# Minibinder variants against a putative restriction endonuclease domain-containing protein

The target was a putative restriction endonuclease domain-containing protein from Actinomycetes, possibly a single domain of it.

Target sequence: MEYAKMRAIAEQLGAYAEQLEGTWTVEIGASGPILAMMCPSKRHEGTVRRIRNQLNEQIPETHPGYICENGPEIEHPALGRMRRPDAVVIPESVLDEPGLAVDASQVLAVVEIVSPSNPENDYREKMSEYPAMGIGHYMIVDPRAGTVEVHSEPCGSHYGHKEPYIFGDTVPLGPWAVDTSDFRRYGKPPA

Starting binder: NYAEFTLKFKDNDGNPIVPPVTIDSEKSSFKEILEAFLKKLEEKEGKSKMAKSLAKALREILKKM

Structure prediction before any mutation:
Amino acid sequence: MEYAKMRAIAEQLGAYAEQLEGTWTVEIGASGPILAMMCPSKRHEGTVRRIRNQLNEQIPETHPGYICENGPEIEHPALGRMRRPDAVVIPESVLDEPGLAVDASQVLAVVEIVSPSNPENDYREKMSEYPAMGIGHYMIVDPRAGTVEVHSEPCGSHYGHKEPYIFGDTVPLGPWAVDTSDFRRYGKPPA
Amino acid sequence: NYAEFTLKFKDNDGNPIVPPVTIDSEKSSFKEILEAFLKKLEEKEGKSKMAKSLAKALREILKKM
Repeated sequence: MEYAKMRAIAEQLGAYAEQLEGTWTVEIGASGPILAMMCPSKRHEGTVRRIRNQLNEQIPETHPGYICENGPEIEHPALGRMRRPDAVVIPESVLDEPGLAVDASQVLAVVEIVSPSNPENDYREKMSEYPAMGIGHYMIVDPRAGTVEVHSEPCGSHYGHKEPYIFGDTVPLGPWAVDTSDFRRYGKPPA
Repeated sequence: NYAEFTLKFKDNDGNPIVPPVTIDSEKSSFKEILEAFLKKLEEKEGKSKMAKSLAKALREILKKM
């Protein structure tokens, strides 16, 4: 019952973190629970909002009853993982259910925005985790470089398809499209 | 029957605040887990404003347990 014990510790950490200044998130990674400070930049928040708004305009036509939402954790007990992606596409009804995490089997897509200073560790683990959870689409936005990658066709611990894009492109994500012409790179002035 | 795993604490840049804490889920109470975290925070308290703030908050919480 290793995951159940990790999950219980993660819940206690979440309750402890409510007593702290700032905003904290709890995940369960490959080695165990992670308590992380969440202080996203304005640029990060704006990018999430632009993606979420565009997806929510399109999802009702393709997947009635689904929504793009930021904030919920997703979990896969058999893999022993719980993650909090920047955005998820899930049934809206799940938001009304008790509990904190959404079962990964209900997740159609995840979106991650790479952080400015230490992106690679989370990025590498998630690259194998999300396909192993059976999540059909994984969009990675990197405002440092002004790039987007979209991964699809999960097969075990790998995605079978990868397509790169740059800011300014209209990026396909499953049956949807995300216009990135107004995405901003992190605080890098022109040379 | 042991479940041995690590607890990681990260700042907003994704860097460790303290070295990971090893947990034996069969033997460690949540209070003991927090005490182990506090011990690592106290080693950094003079060098890290975040460690100092977290240690202060954690001492208050542990008093109530």

All structures and binding effects described here were computed, and none were measured.

## 1. L34->I + F37->R

On a quick pass, L34->I + F37->R was predicted to hurt binding badly, so the starting design remained the incumbent. Both positions lay in the binder's first helix, where F37 had rested against target Y16 and L34 had grazed it. The variant could not be placed reliably on the target. A charged arginine may have suited the aromatic ring poorly, or the β-branched isoleucine may have strained the helix, but the two were not tested apart.

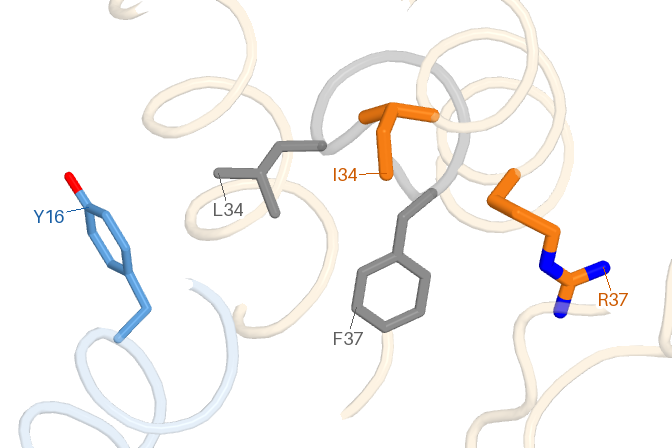
L34->I + F37->R near target Y16, with old side chains in gray, new ones in orange and target residues in blue. Dashes in these pictures mark polar contacts in a single prediction; only those that persist from model to model count as bonds in the text.

## 2. I17->W

In comparison to the incumbent, the binder carrying I17->W showed a large loss of predicted affinity and was dropped. From a binder loop, I17 had packed against target W24. With tryptophan there, no dependable binding arrangement emerged. This substitution came alone, which suggested that the space beside W24 could take a compact aliphatic group but not a bulky double ring.

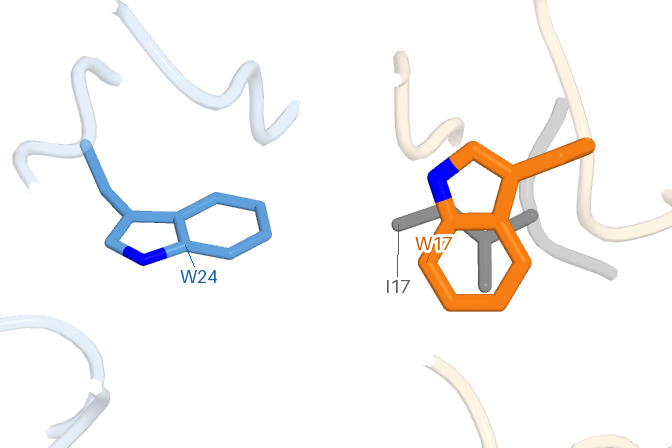
I17->W beside target W24.

## 3. Y2->D + K8->T + I61->Y

Next to the incumbent, the Y2->D + K8->T + I61->Y variant was predicted to bind better, and all three substitutions were carried forward. In the binder's first strand, T8 kept the lysine's backbone hydrogen bonds to target P33 and L35 and its packing on I34. In the second helix, Y61 lay against target Y16 and Q19, as isoleucine had. Near the N-terminus, D2 brushed target M1, whereas Y2 had lacked a steady partner. Binder F5 also gained contact with M1, while binder I33 lost target I9.

Threonine favors strands and tyrosine offers a broad packing face, so either could have helped, but the contacts changed too little to tell.

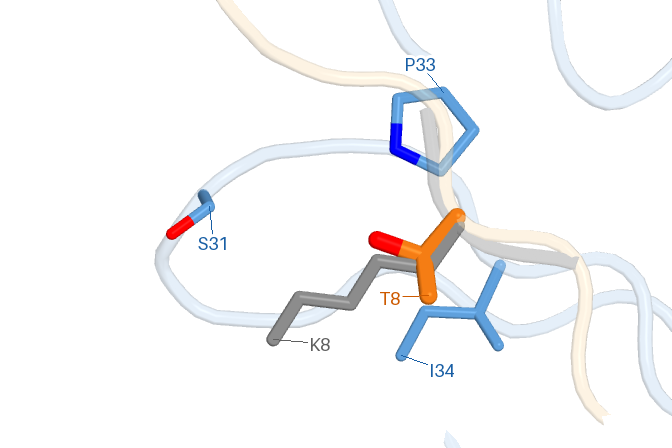
K8->T with target S31, P33 and I34.

## 4. E4->K + F5->M + L7->R

At first look, E4->K + F5->M + L7->R seemed very damaging to predicted binding, and it was set aside. All three sat in the first strand. E4 had only skimmed target M1, but F5 had packed on M1, I9 and P33, and L7 on L13 and P33. The model found no trustworthy placement for the variant. Putting arginine's charge into this nonpolar patch was a plausible cause, though the other substitutions may have contributed.

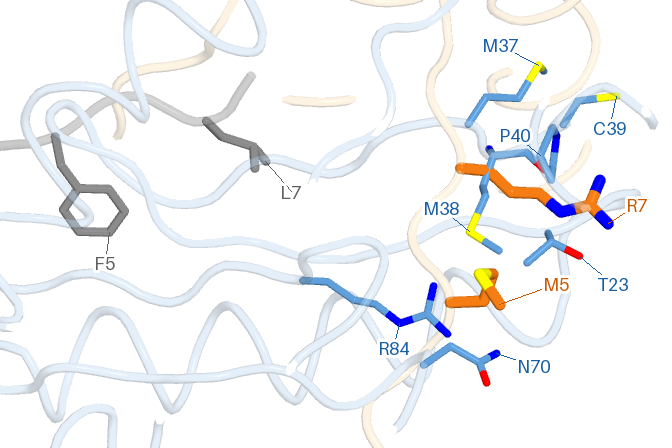
F5->M + L7->R, with the variant laid onto the earlier design's pose and target residues including M37, M38, C39 and P40 drawn.

## 5. F30->Y + F37->Y

Compared with the incumbent, the binder carrying F30->Y + F37->Y showed essentially no change in predicted affinity and was not adopted. In the first helix, F30 had packed on target Q12 and L13, whereas Y30 lay against K5, A8 and I9. Position 37 went from a faint contact with target Y16 to no steady one. The backbones of binder S25 and S28 formed hydrogen bonds to target K5, and binder I33 regained I9. The new contacts appeared to balance those lost.

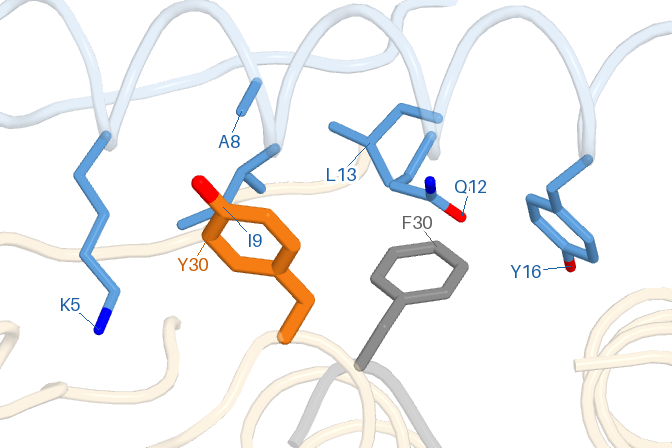
F30->Y among target K5, A8, I9, Q12, L13 and Y16.

## 6. N12->I + D13->S

Against the incumbent, the N12->I + D13->S variant was predicted to bind worse and was discarded. Both residues sat in the loop after the first strand. I12 still packed on target M37 and C39 and gained a backbone hydrogen bond to S117, but it could not make the asparagine's hydrogen bond to the C39 backbone. D13 had packed against and hydrogen-bonded to target S117, while the shorter serine only grazed S117 and N118. The loop's hold on this polar edge probably loosened.

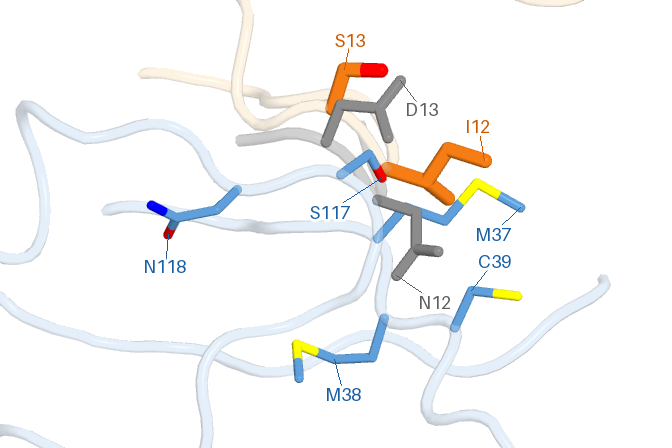
N12->I + D13->S near target M37, C39, S117 and N118.

## 7. K10->L + D13->K

A quick assessment of K10->L + D13->K predicted a roughly neutral effect on binding, and the incumbent stayed. In the first strand, L10 preserved the lysine's packing on target I34 and A36 and its backbone hydrogen bonds with L35 and M37. In the loop, K13 still packed on target S117 but lost the hydrogen bond to it. Binder N12 traded its bond to the C39 backbone for one from its own backbone to S117. These particular loop hydrogen bonds therefore looked dispensable, at least while packing on S117 survived.

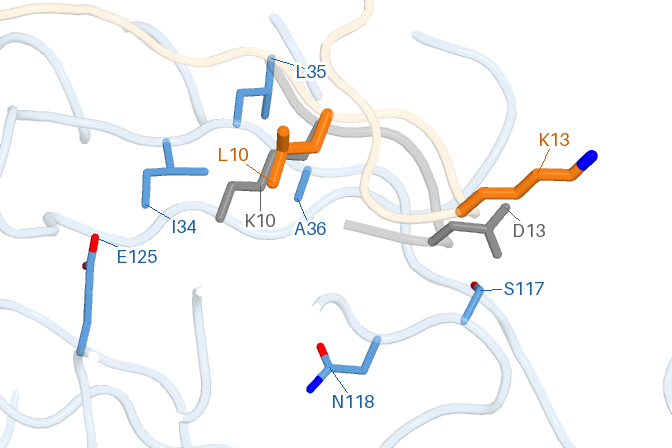
K10->L + D13->K with target I34, L35, A36, S117 and N118.

## 8. K10->W + N12->F + F30->T

Relative to the incumbent, the binder carrying K10->W + N12->F + F30->T lost predicted affinity and was rejected. W10 kept the strand's contacts and also reached target P119 and D122. F12 packed on C39 but gave up M37 and the hydrogen bond to the C39 backbone, and neighboring binder D13 lost S117 altogether. T30 touched target I9 in place of Q12 and L13, and binder F5 lost M1.

New contacts from binder S28 to target K5, I33 to I9 and Y61 to Q12 did not compensate. The large rings may have crowded the loop, or threonine may have covered the target helix too sparsely.

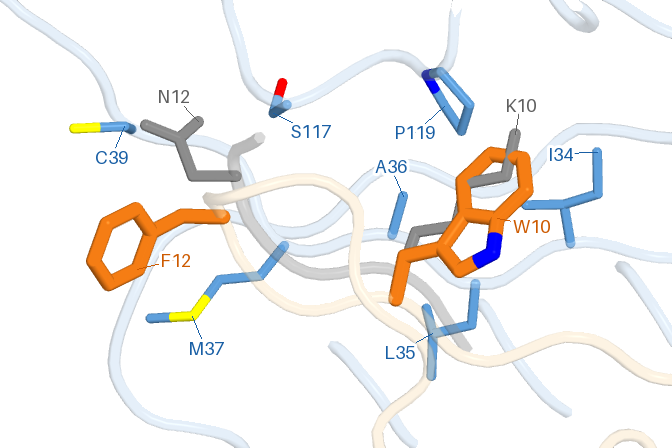
K10->W + N12->F near target I34, A36, M37, C39, S117 and P119.

## 9. F9->Y + N15->D + L54->Q

Beside the incumbent, the F9->Y + N15->D + L54->Q variant was expected to bind less well, and it went no further. In the first strand, Y9 kept the phenylalanine's contact with target L35 and added W24. In the second helix, Q54 retained the leucine's contact with W24 but lost L20. Loop position 15 had no steady partner before or after, and binder N12 lost its bond to the C39 backbone. A hydroxyl and an amide had entered a largely nonpolar region, where the cost of shedding water could explain the decline.

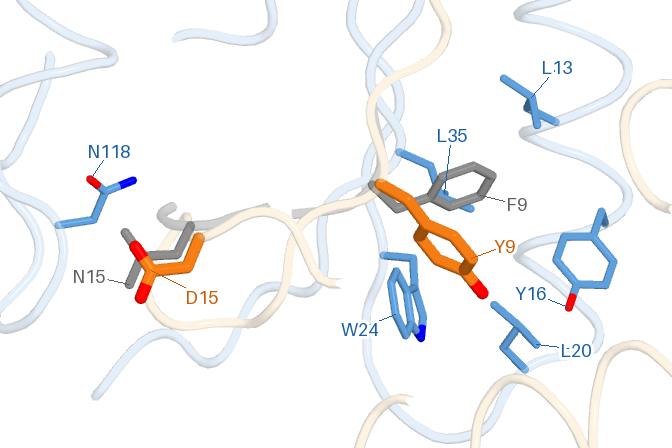
F9->Y + N15->D with target L13, Y16, L20, W24, L35 and N118.

## 10. L7->I

On a quick pass, L7->I was predicted to help binding, and the variant became the incumbent. L7 had packed on target L13 and P33 from the first strand. I7 kept only P33, while binder I33 regained target I9. The contacts alone did not explain the gain. Isoleucine's β-branched side chain favors strands, so it may have steadied the segment that paired with the target while keeping the site nonpolar.

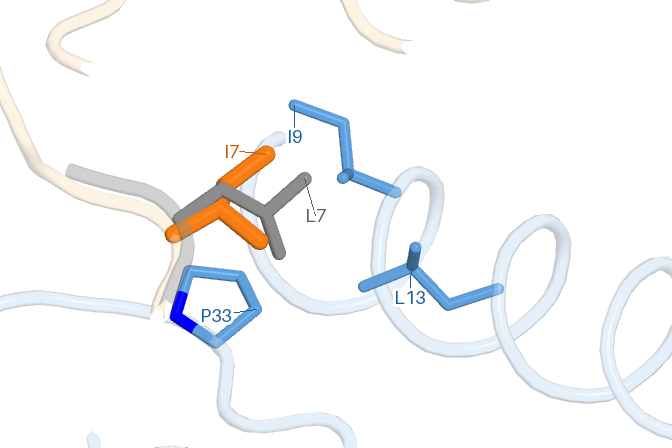
L7->I with target I9, L13 and P33.

## 11. L54->M

In comparison to the incumbent, the binder carrying L54->M showed a loss of predicted affinity, so leucine was retained. M54 packed on target L20 and W24 from the second helix, as leucine had, and added a backbone hydrogen bond to Y16. Binder F9 also reached Y16, while binder I33 lost I9. The contacts gave no clear reason for the decline. Methionine, like the glutamine tried earlier, is longer and more flexible than leucine and may have fitted less snugly.

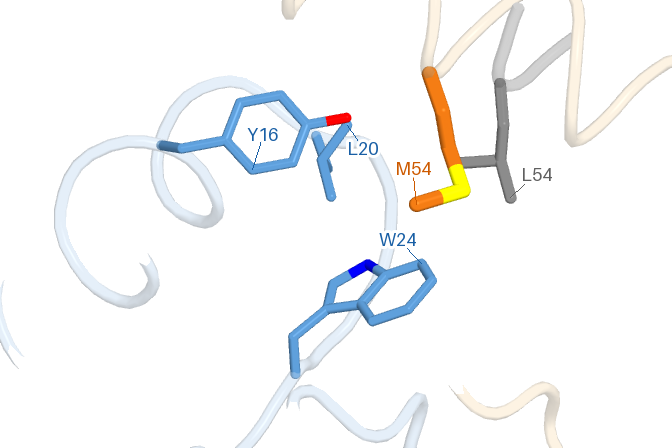
L54->M near target Y16, L20 and W24.

## 12. E43->K

Next to the incumbent, the E43->K variant was predicted to bind about equally well, and it was not kept. This position in the first helix made no steady target contact as either glutamate or lysine. The charge reversal was presumably too far from the interface to matter.

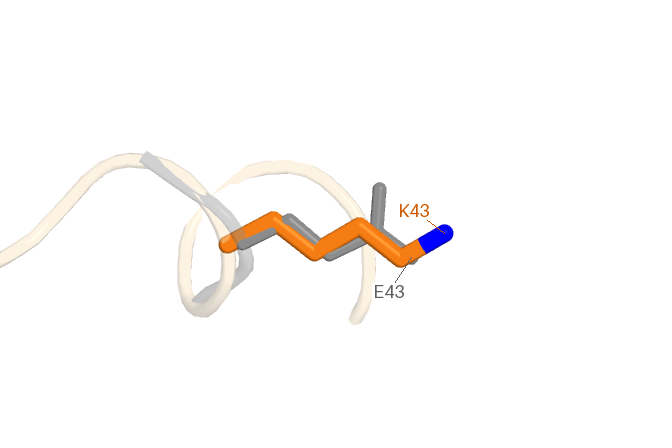
E43->K, with no target residue close enough to be drawn.

## 13. K10->Y + D13->P

At first look, K10->Y + D13->P seemed to hurt predicted binding, and the incumbent stood. Y10 maintained the strand's backbone bonds and its packing on target I34 and A36, but lost the salt bridge that K10 made with target D122 in this incumbent. P13 only brushed S117, N118 and P119, where aspartate had packed on and hydrogen-bonded to S117. Since leucine at position 10 had been tolerated alongside K13, the loosened loop was the likelier explanation, though neither substitution was isolated.

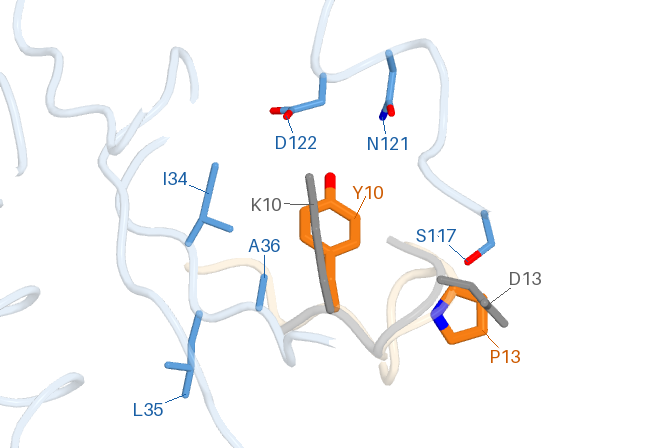
K10->Y + D13->P with target I34, A36, S117 and D122.

## 14. F5->V + S25->A

Compared with the incumbent, the binder carrying F5->V + S25->A gained predicted affinity, and both substitutions were carried forward. In the first strand, V5 kept the phenylalanine's contacts with target I9 and P33 and exchanged G32 for M1. In a loop, A25 also packed on M1, whereas serine had just grazed K5. Binder T6 lost its hydrogen bonds with target S31, and binder L54 lost L20. The smaller nonpolar side chains may have let the target's N-terminus settle against the binder, and valine also suits a strand.

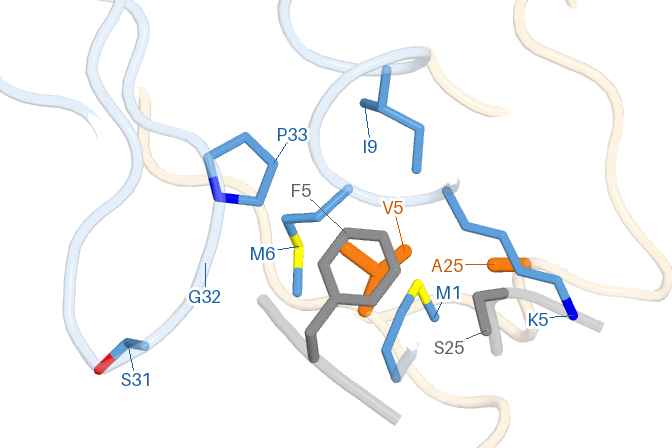
F5->V + S25->A near target M1, K5, I9, G32 and P33.

## 15. D2->Y + N12->D + F30->D

Against the incumbent, the D2->Y + N12->D + F30->D variant was predicted to bind far worse and was dropped. Y2 lost the aspartate's faint contact with target M1. D12 kept M37 and gained a backbone bond to S117, but let go of C39. F30 had covered target Q12, L13 and Y16, whereas D30 formed only a salt bridge with K5.

Binder E26 lost its own salt bridge to K5, V5 lost M1 and I7 lost P33. New contacts from binder A25 and S28 to K5, and from L54 to Y16, did not offset this. Removing the ring at position 30 was a likely contributor, in keeping with the earlier tyrosine and threonine variants.

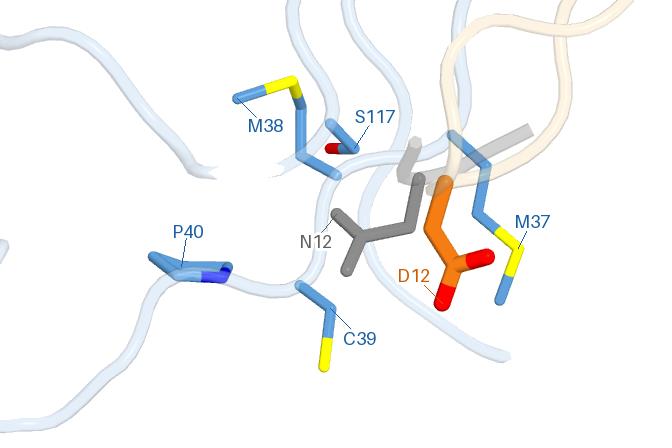
N12->D with target M37, M38, C39, P40 and S117.

## The resulting design

The best design was variant 14, which carried Y2->D + F5->V + L7->I + K8->T + S25->A + I61->Y. It was predicted to bind far better than the start, with a confidently modelled interface.

Final binder: NDAEVTITFKDNDGNPIVPPVTIDAEKSSFKEILEAFLKKLEEKEGKSKMAKSLAKALREYLKKM

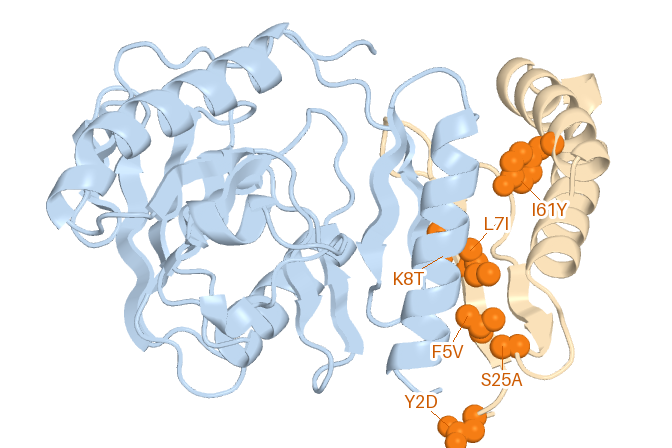
The whole final complex, with the target in pale blue, the binder in pale orange and side chains that differ from the start as orange spheres.

## What the predictions favored

The predictions favored a binder strand whose backbone, at positions 8 and 10, paired with target P33, L35 and M37. Compact, β-branched nonpolar residues at binder positions 5 and 7 suited the patch formed by target M1, I9, L13 and P33, with F9 alongside on L13 and L35. Binder K10 added a salt bridge to target D122, though leucine was tolerated in one combination. In the next loop, binder N12 and D13 held target M37, C39 and S117, and every variant that gave up position 13's packing on S117 fared worse.

Around the target helix, the predictions favored an aromatic residue at binder position 30, with L34, L58 and Y61 against target Y16. Binder I17 and L54 provided aliphatic packing on target W24.

The clearest substitutions to avoid were tryptophan at position 17 and methionine at 54, each tested alone. Arginine at 7 or 37, threonine or aspartate at 30, glutamine at 54 and replacements of N12 were suspect too, but appeared only in combinations. Extra contacts did not by themselves bring better predicted binding.